# Designing a minibinder against DNA-binding protein HU

Target, DNA-binding protein HU: MNKQELIAQVATAAGLGKNEASRAVEAVFETISGCLKKGDEVRLVGFGTFAVSKRKASTGRNPRTGEPMTIKASSQPKFKAGKVLKDSLN

Starting minibinder: ESEVEKKFAAAMAAFTKKMTEDIKEIKKSGSKDDKEKLRKLRTENSEAAGKAFRKIAKEAGSPEAERLAIVFTIIFILMFAIIASSN

Computed backbone of the complex, before any changes:
């Protein structure tokens, strides 16, 4: 399924004109992306939660040698599926 | 966790369960035209779910509920795509 197919399905299923459906679809993805850029979560009831996992730079130990080492800061997008979605895949 | 959100969540769960069962039945048959059957199923299930979401919004009578109905419709269609591709 591509973006044009999604927009057409939304228009039919939601009772919207094609332009309204296109704006709604784009706004959803833009809102999710914008929230994640700010480090905010997006909770979608019945589906799941989009979030960012952040790790601060820190000093740890090499478990094999015991020597100090630097752990780099990182930001990773993550998704935690809700119960409905998880149940539907099993 | 408003009453409106609970109604949307309940409808989402019910239509997702039906959709999942229907997808499994199509894939169980092993037909070469599974893609066409899945497209028809997507349309039928999305229209039924969208109607249910719009009904909830109409009963709530708020612009926010109307926007939620659109959001839930979009999410439902995405859910179909995920479930159809995972089987």
């Amino acid at each position: 399924m591509n973006k044009q197919e999604l927009i057409a399905q939304v228009a039919t299923a939601a009772g919207l004109g094609k332009n309204e459906a296109s704006r709604a679809v784009e706004a959803v993805f833009e809102t999710i992306s914008g929230c994640l850029k700010k480090g905010d979560e997006v909770r979608l009831v019945g589906f799941g939660t989009f979030a960012v996992s952040k790790r601060k730079a820190s000093t740890g130990r090499n478990p094999r040698t015991g020597e100090p080492m630097t752990i780099k800061a990182s930001s990773q997008p993550k998704f935690k599926a809700g119960k409905v979605l998880k149940d539907s895949l099993n | 966790e408003s009453e409106v959100e609970k109604k949307f969540a309940a409808a989402m769960a019910a239509f997702t369960k039906k959709m999942t069962e229907d997808i499994k039945e199509i894939k169980k048959s092993g037909s070469k035209d599974d893609k066409e059957k899945l497209r028809k199923l997507r349309t039928e299930n999305s229209e039924a779910a969208g109607k249910a979401f719009r009904k909830i919004a109409k009963e709530a009578g708020s612009p926010e509920a109307e926007r939620l109905a659109i959001v839930f419709t979009i999410i439902f269609i995405l859910m179909f795509a995920i479930i159809a591709s995972s089987n």

All structures here come from a model, and their binding effects are predicted rather than measured.

## A13M and T73S

What happens when the starting binder takes A13M in helix 1 and T73S in helix 3?

Predicted binding is much weaker. Binder Ala13 only grazes target Val84, while Thr73 rests against target Ala13 and Ala14. Serine lacks threonine's methyl group and may cover those alanines less well, but the model cannot place this design reliably, and either mutation could be responsible.

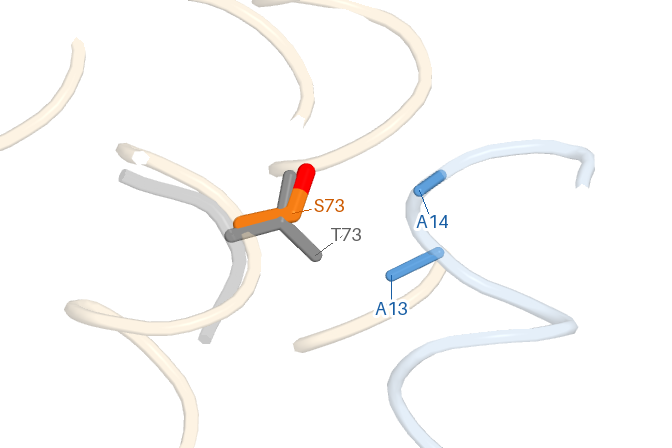
T73S beside target Ala13 and Ala14, with the old side chain gray, the new one orange and target residues blue. The close-ups each come from a single predicted structure, whose polar contacts are dashed; only those that persist from model to model count as bonds in the text.

## I75W, L78T, M79L and I83H

How does helix 3 respond to I75W, L78T, M79L and I83H?

Predicted affinity falls far below the starting design's. The original side chains meet the target at Leu44 and Phe47 (Ile75), Leu6 and Phe29 (Leu78), Phe47 and Leu85 (Met79), and Ser88 (Ile83). No dependable complex emerges. Bulky tryptophan and polar threonine may fit this largely hydrophobic surface poorly.

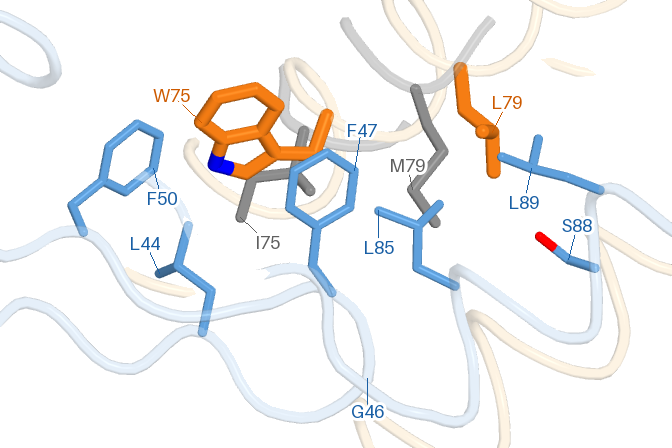
I75W and M79L among target residues including Leu44, Phe47 and Leu85.

## R54T and I75T

Do two threonines, R54T in helix 2 and I75T in helix 3, change the prediction?

The design is predicted to bind more weakly than the start, and its placement is uncertain. Binder Arg54 hydrogen-bonds to the backbone of target Ala13 and lies against Ala14, a reach threonine probably cannot match. I75T also puts a hydroxyl where isoleucine meets the target's nonpolar Leu44 and Phe47.

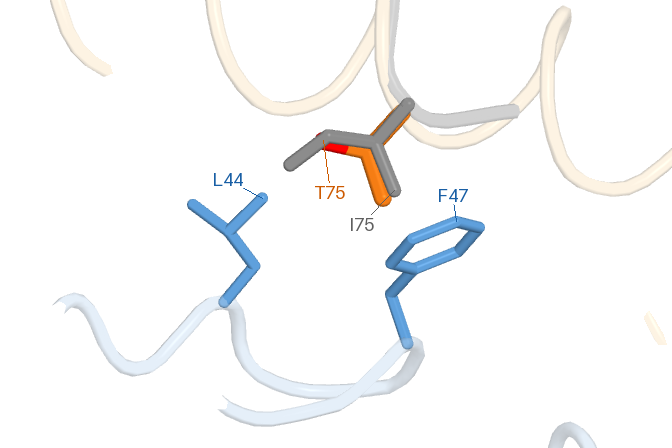
I75T with target Leu44 and Phe47.

## M12L, K24L, R54V and I83L

What follows from M12L, K24L, R54V and I83L, spread across the three helices?

By the model, binding becomes far less likely, with no trustworthy arrangement. In the starting binder, Met12 touches target Gly46 and Ile83 touches target Ser88. Lys24 and Arg54 hydrogen-bond to the target backbone at Asn90 and Ala13, respectively. Leucine and valine side chains cannot make those bonds, which may explain part of the loss.

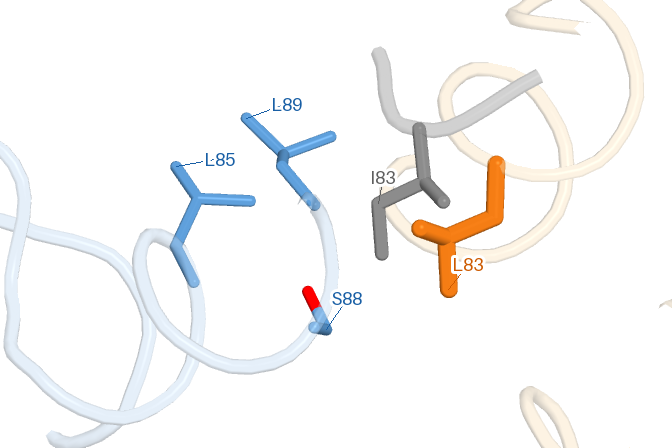
I83L near target Leu85, Ser88 and Leu89.

## R54F and I70E

How do R54F in helix 2 and I70E in helix 3 fare together?

Predicted affinity falls sharply, and the binder's position is unresolved. Phenylalanine cannot reproduce Arg54's hydrogen bond to target Ala13, and glutamate brings a charge where Ile70 lies against target Leu16. Either could be costly.

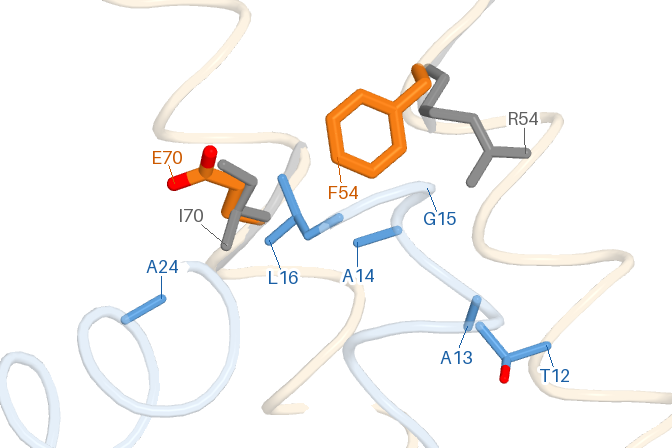
R54F and I70E laid onto the earlier design's pose, near target residues including Ala13, Ala14 and Leu16.

## E47D

Does shortening an acidic side chain in helix 2 with E47D matter?

Predicted binding is essentially unchanged, so the start remains the best design so far. Binder Glu47 leans on target Thr12, whereas aspartate only brushes Thr12 and Ala13. Elsewhere, binder Ile82 gains contact with target Leu85, and Met12 loses target Gly46. Glutamate's packing here seems to contribute little.

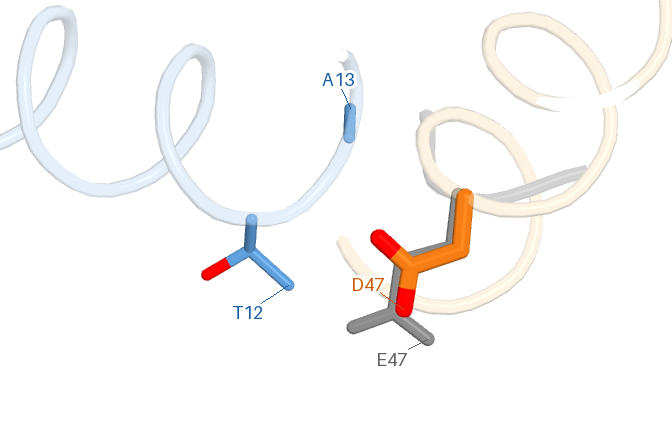
E47D beside target Thr12 and Ala13.

## K51R, R54K, I75V and I77R

What if K51R and R54K in helix 2 join I75V and I77R in helix 3?

This design is predicted to bind far more weakly and finds no convincing fit. Binder Ile77 nestles among target Met1, Leu6, Gln9 and Val10, a mostly nonpolar site where arginine's charge is probably unwelcome. Valine offers target Leu44 and Phe47 less surface, and Lys54 may miss the backbone bond to target Ala13, a residue binder Lys51 hardly reaches. These effects cannot be separated.

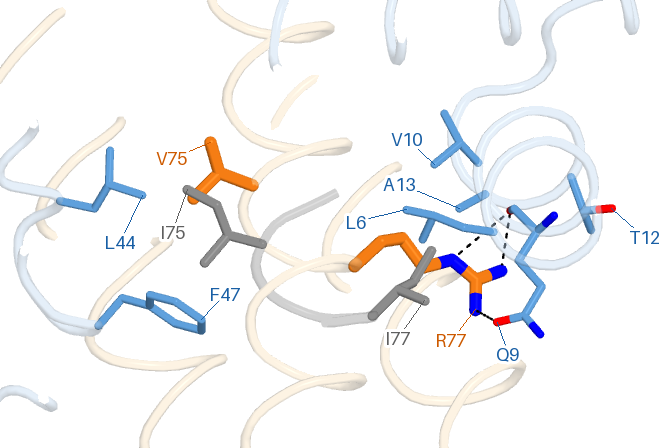
I77R and I75V with target residues including Leu6, Val10, Leu44 and Phe47.

## L78F and I83L

Both L78F and I83L keep helix 3 hydrophobic, so what is the result?

Predicted binding is weaker than at the start. Binder Leu78 fits against target Leu6 and Phe29, and Ile83 against target Ser88. The new contacts cannot be modelled reliably, but the result suggests that size and branching matter as well as hydrophobicity.

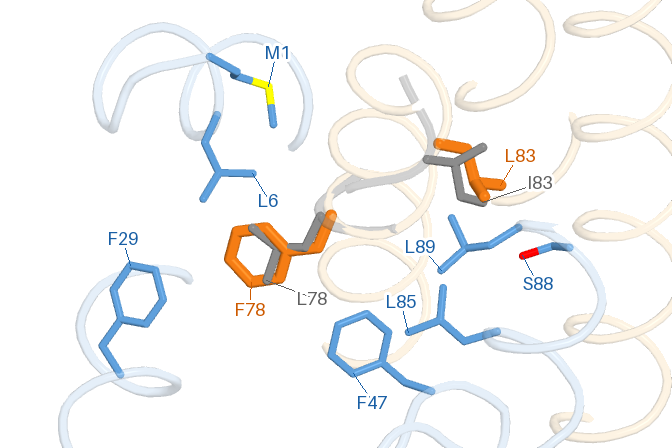
L78F and I83L with target residues including Leu6, Phe29 and Ser88.

## I74L and I82A

What do I74L and I82A do in helix 3?

They make binding much less likely, by the model, which settles on no clear complex. Binder Ile74 sits among target Val10, Ala24 and Val25, and Ile82 covers target Phe47. Leucine's different branching may spoil the first fit, or alanine may leave a gap at the second.

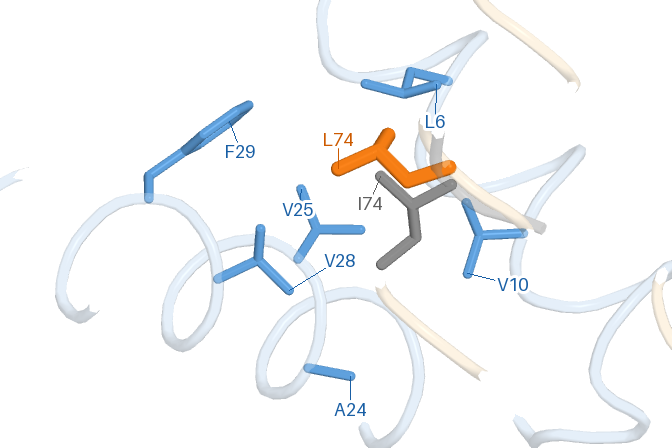
I74L among target residues including Val10, Ala24 and Val25.

## F72W and S86N

How does the binder fare with F72W in helix 3 and S86N in the following loop?

Predicted affinity rises, making this the best design so far. Trp72 lies against target Val45, as phenylalanine does. Where Ser86 only skims target Leu89, Asn86 presses against it and hydrogen-bonds to its backbone. Binder Leu78 also gains target Phe47, and Ile82 gains target Leu85 and Leu89, although Met12 loses target Gly46. The amide's longer reach plausibly helps, but neither mutation is tested alone.

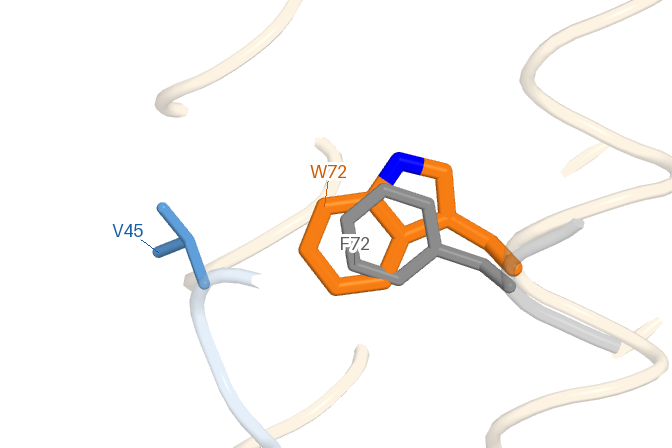
F72W beside target Val45.

## I75F

With Trp72 and Asn86 carried forward, what does I75F do in helix 3?

The design is predicted to bind more tightly, and the mutation is kept. Phe75 retains isoleucine's contacts with target Leu44 and Phe47 and also reaches target Val28, so the ring probably fills this hydrophobic site more fully. Binder Thr20 also gains a hydrogen bond to target Ser88.

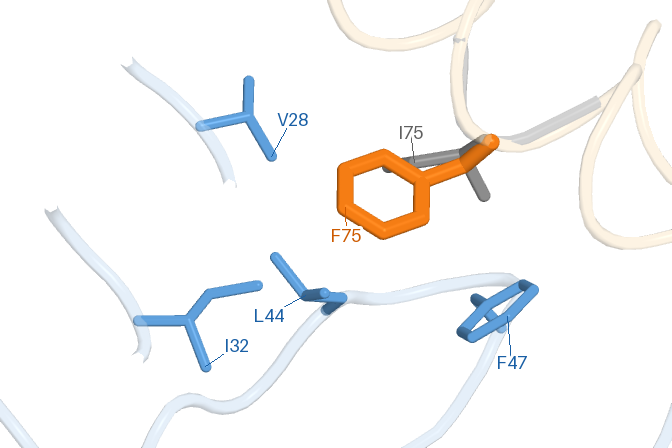
I75F with target Val28, Ile32, Leu44 and Phe47.

## I83M

What comes of adding I83M near the end of helix 3?

Predicted binding is much weaker than for the best design so far, so Ile83 stays. Isoleucine here contacts target Leu85 and Ser88, while methionine keeps only Ser88. Binder Thr20 loses its bond to target Ser88 and Ser46 loses contact with target Gln9, though Ala81 gains target Met1. The longer, unbranched side chain may shift how the binder sits.

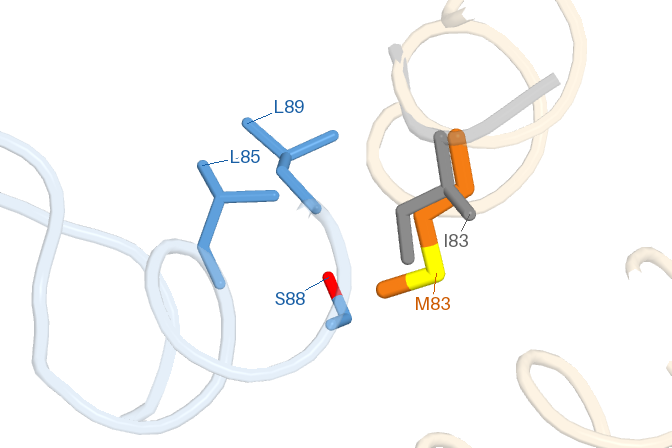
I83M near target Leu85, Ser88 and Leu89.

## E21K and E47I

What is the effect of replacing two glutamates, with E21K in helix 1 and E47I in helix 2?

Predicted binding is stronger, and both mutations join the best design so far. Binder position 21 has no consistent target contact before or after, and Ile47 rests on target Thr12 just as glutamate does. The contacts therefore leave the gain unexplained. Isoleucine may suit threonine's methyl group, or the changed charge may help.

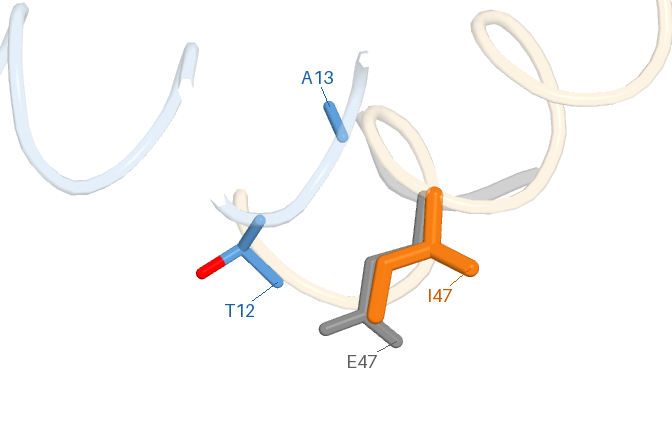
E47I beside target Thr12 and Ala13.

## I26V, K35E, F75L and I77V

How does that design respond to I26V in helix 1, K35E in helix 2, and F75L and I77V in helix 3?

Its predicted affinity falls, and the mutations are set aside. Binder positions 26 and 35 make no lasting target contact in either form. Leu75 holds target Leu44 and Phe47 but loses Val28, Val77 keeps isoleucine's partners, and Leu78 gains target Phe29. The smaller valine may pack less snugly, though changes within the binder could also matter.

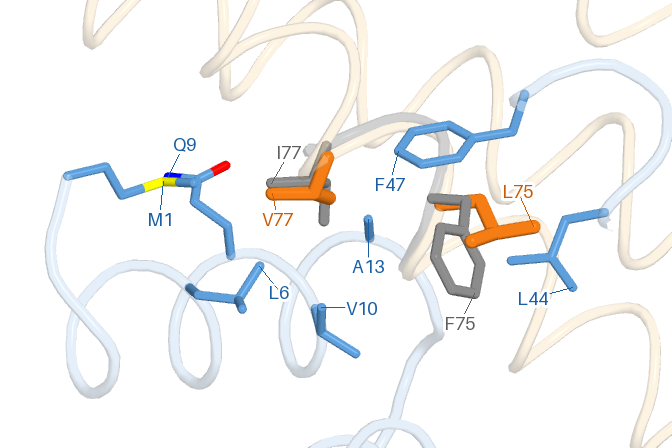
I77V and F75L with target residues including Leu6, Val10, Leu44 and Phe47.

## E5D, F75Y, I77L and L78Y

What about E5D in helix 1 with F75Y, I77L and L78Y in helix 3?

The model finds this design far less likely to bind than the best design so far and cannot position it with confidence. Binder Glu5 scarcely meets target Val45, but Phe75, Ile77 and Leu78 cover a hydrophobic target patch including Leu6, Val10, Val28 and Phe47. The tyrosines may bury unpaired hydroxyls there, while leucine changes the shape at position 77.

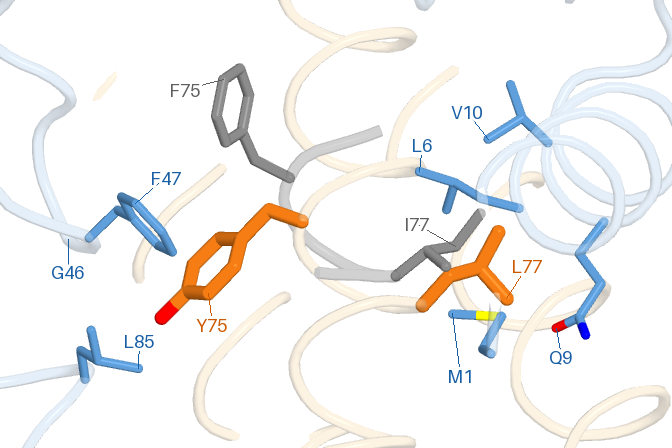
F75Y and I77L with target residues including Leu6, Val10 and Phe47.

## K24R, W72F, F75L and I83V

Where do K24R in helix 1 and W72F, F75L and I83V in helix 3 lead?

The design is predicted to bind more tightly than the best design so far, and all four mutations are kept. Arg24 hydrogen-bonds to the backbone of target Asn90, which Lys24 by now only grazes, and binder Leu78 regains target Phe29. However, Phe72 loosens contact with target Val45, Leu75 loses target Val28, and Val83 only brushes target Leu85, Ser88 and Leu89. Arginine's bond may help offset the lighter packing, but its share is not isolated.

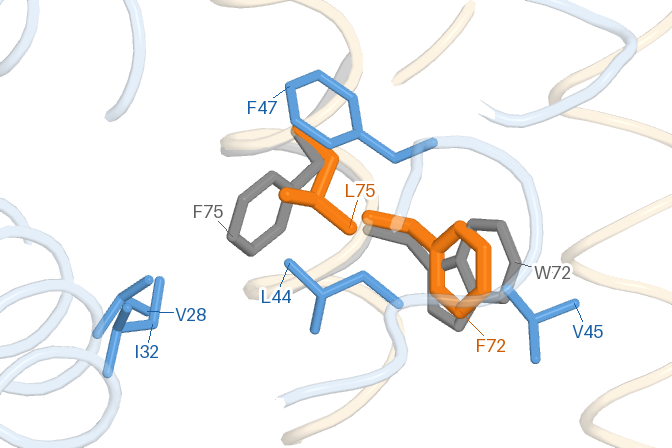
F75L and W72F with target residues including Val28, Leu44, Val45 and Phe47.

## E21K, K24R, E47I, I75L, I83V and S86N together

That last design is the best overall, with much stronger predicted binding than the start. It carries these six mutations, and position 72 is back to phenylalanine.

Final sequence: ESEVEKKFAAAMAAFTKKMTKDIREIKKSGSKDDKEKLRKLRTENSIAAGKAFRKIAKEAGSPEAERLAIVFTILFILMFAIVASNN

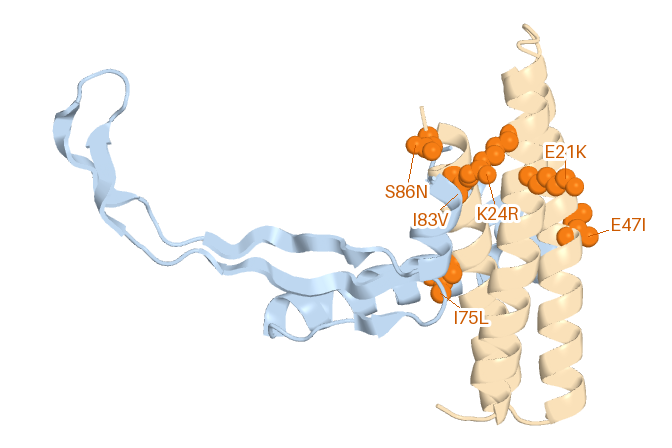
The whole final complex, with the target pale blue, the binder pale orange and side chains that differ from the start as orange spheres.

## What HU wants from a binder

The predictions favor a closely fitted, hydrophobic helix 3. Binder Ile70, Thr73, Ile74 and Ile77 cover the target's N-terminal region, including Leu6, Val10, Ala14, Leu16 and Val25. Binder Leu75, Leu78, Met79 and Ile82 gather around target Phe47. At position 75, phenylalanine improves on isoleucine by itself, while leucine appears in both a gain and a loss.

Around this core, the model favors polar side chains long enough to hydrogen-bond to the target backbone: binder Arg24 to Asn90, Arg54 to Ala13 and Ala14, and Asn86 to Leu89. Binder Arg42 and Thr43 bond to target Gln9. Position 47 needs no acid, and position 83 does best with beta-branched isoleucine or valine.

The clearest mutation to avoid is I83M. Designs with several mutations also caution, less conclusively, against replacing Arg54, putting charges or hydroxyls at binder positions 70, 75, 77 or 78, and reshaping or shrinking Ile74, Ile77 and Ile82.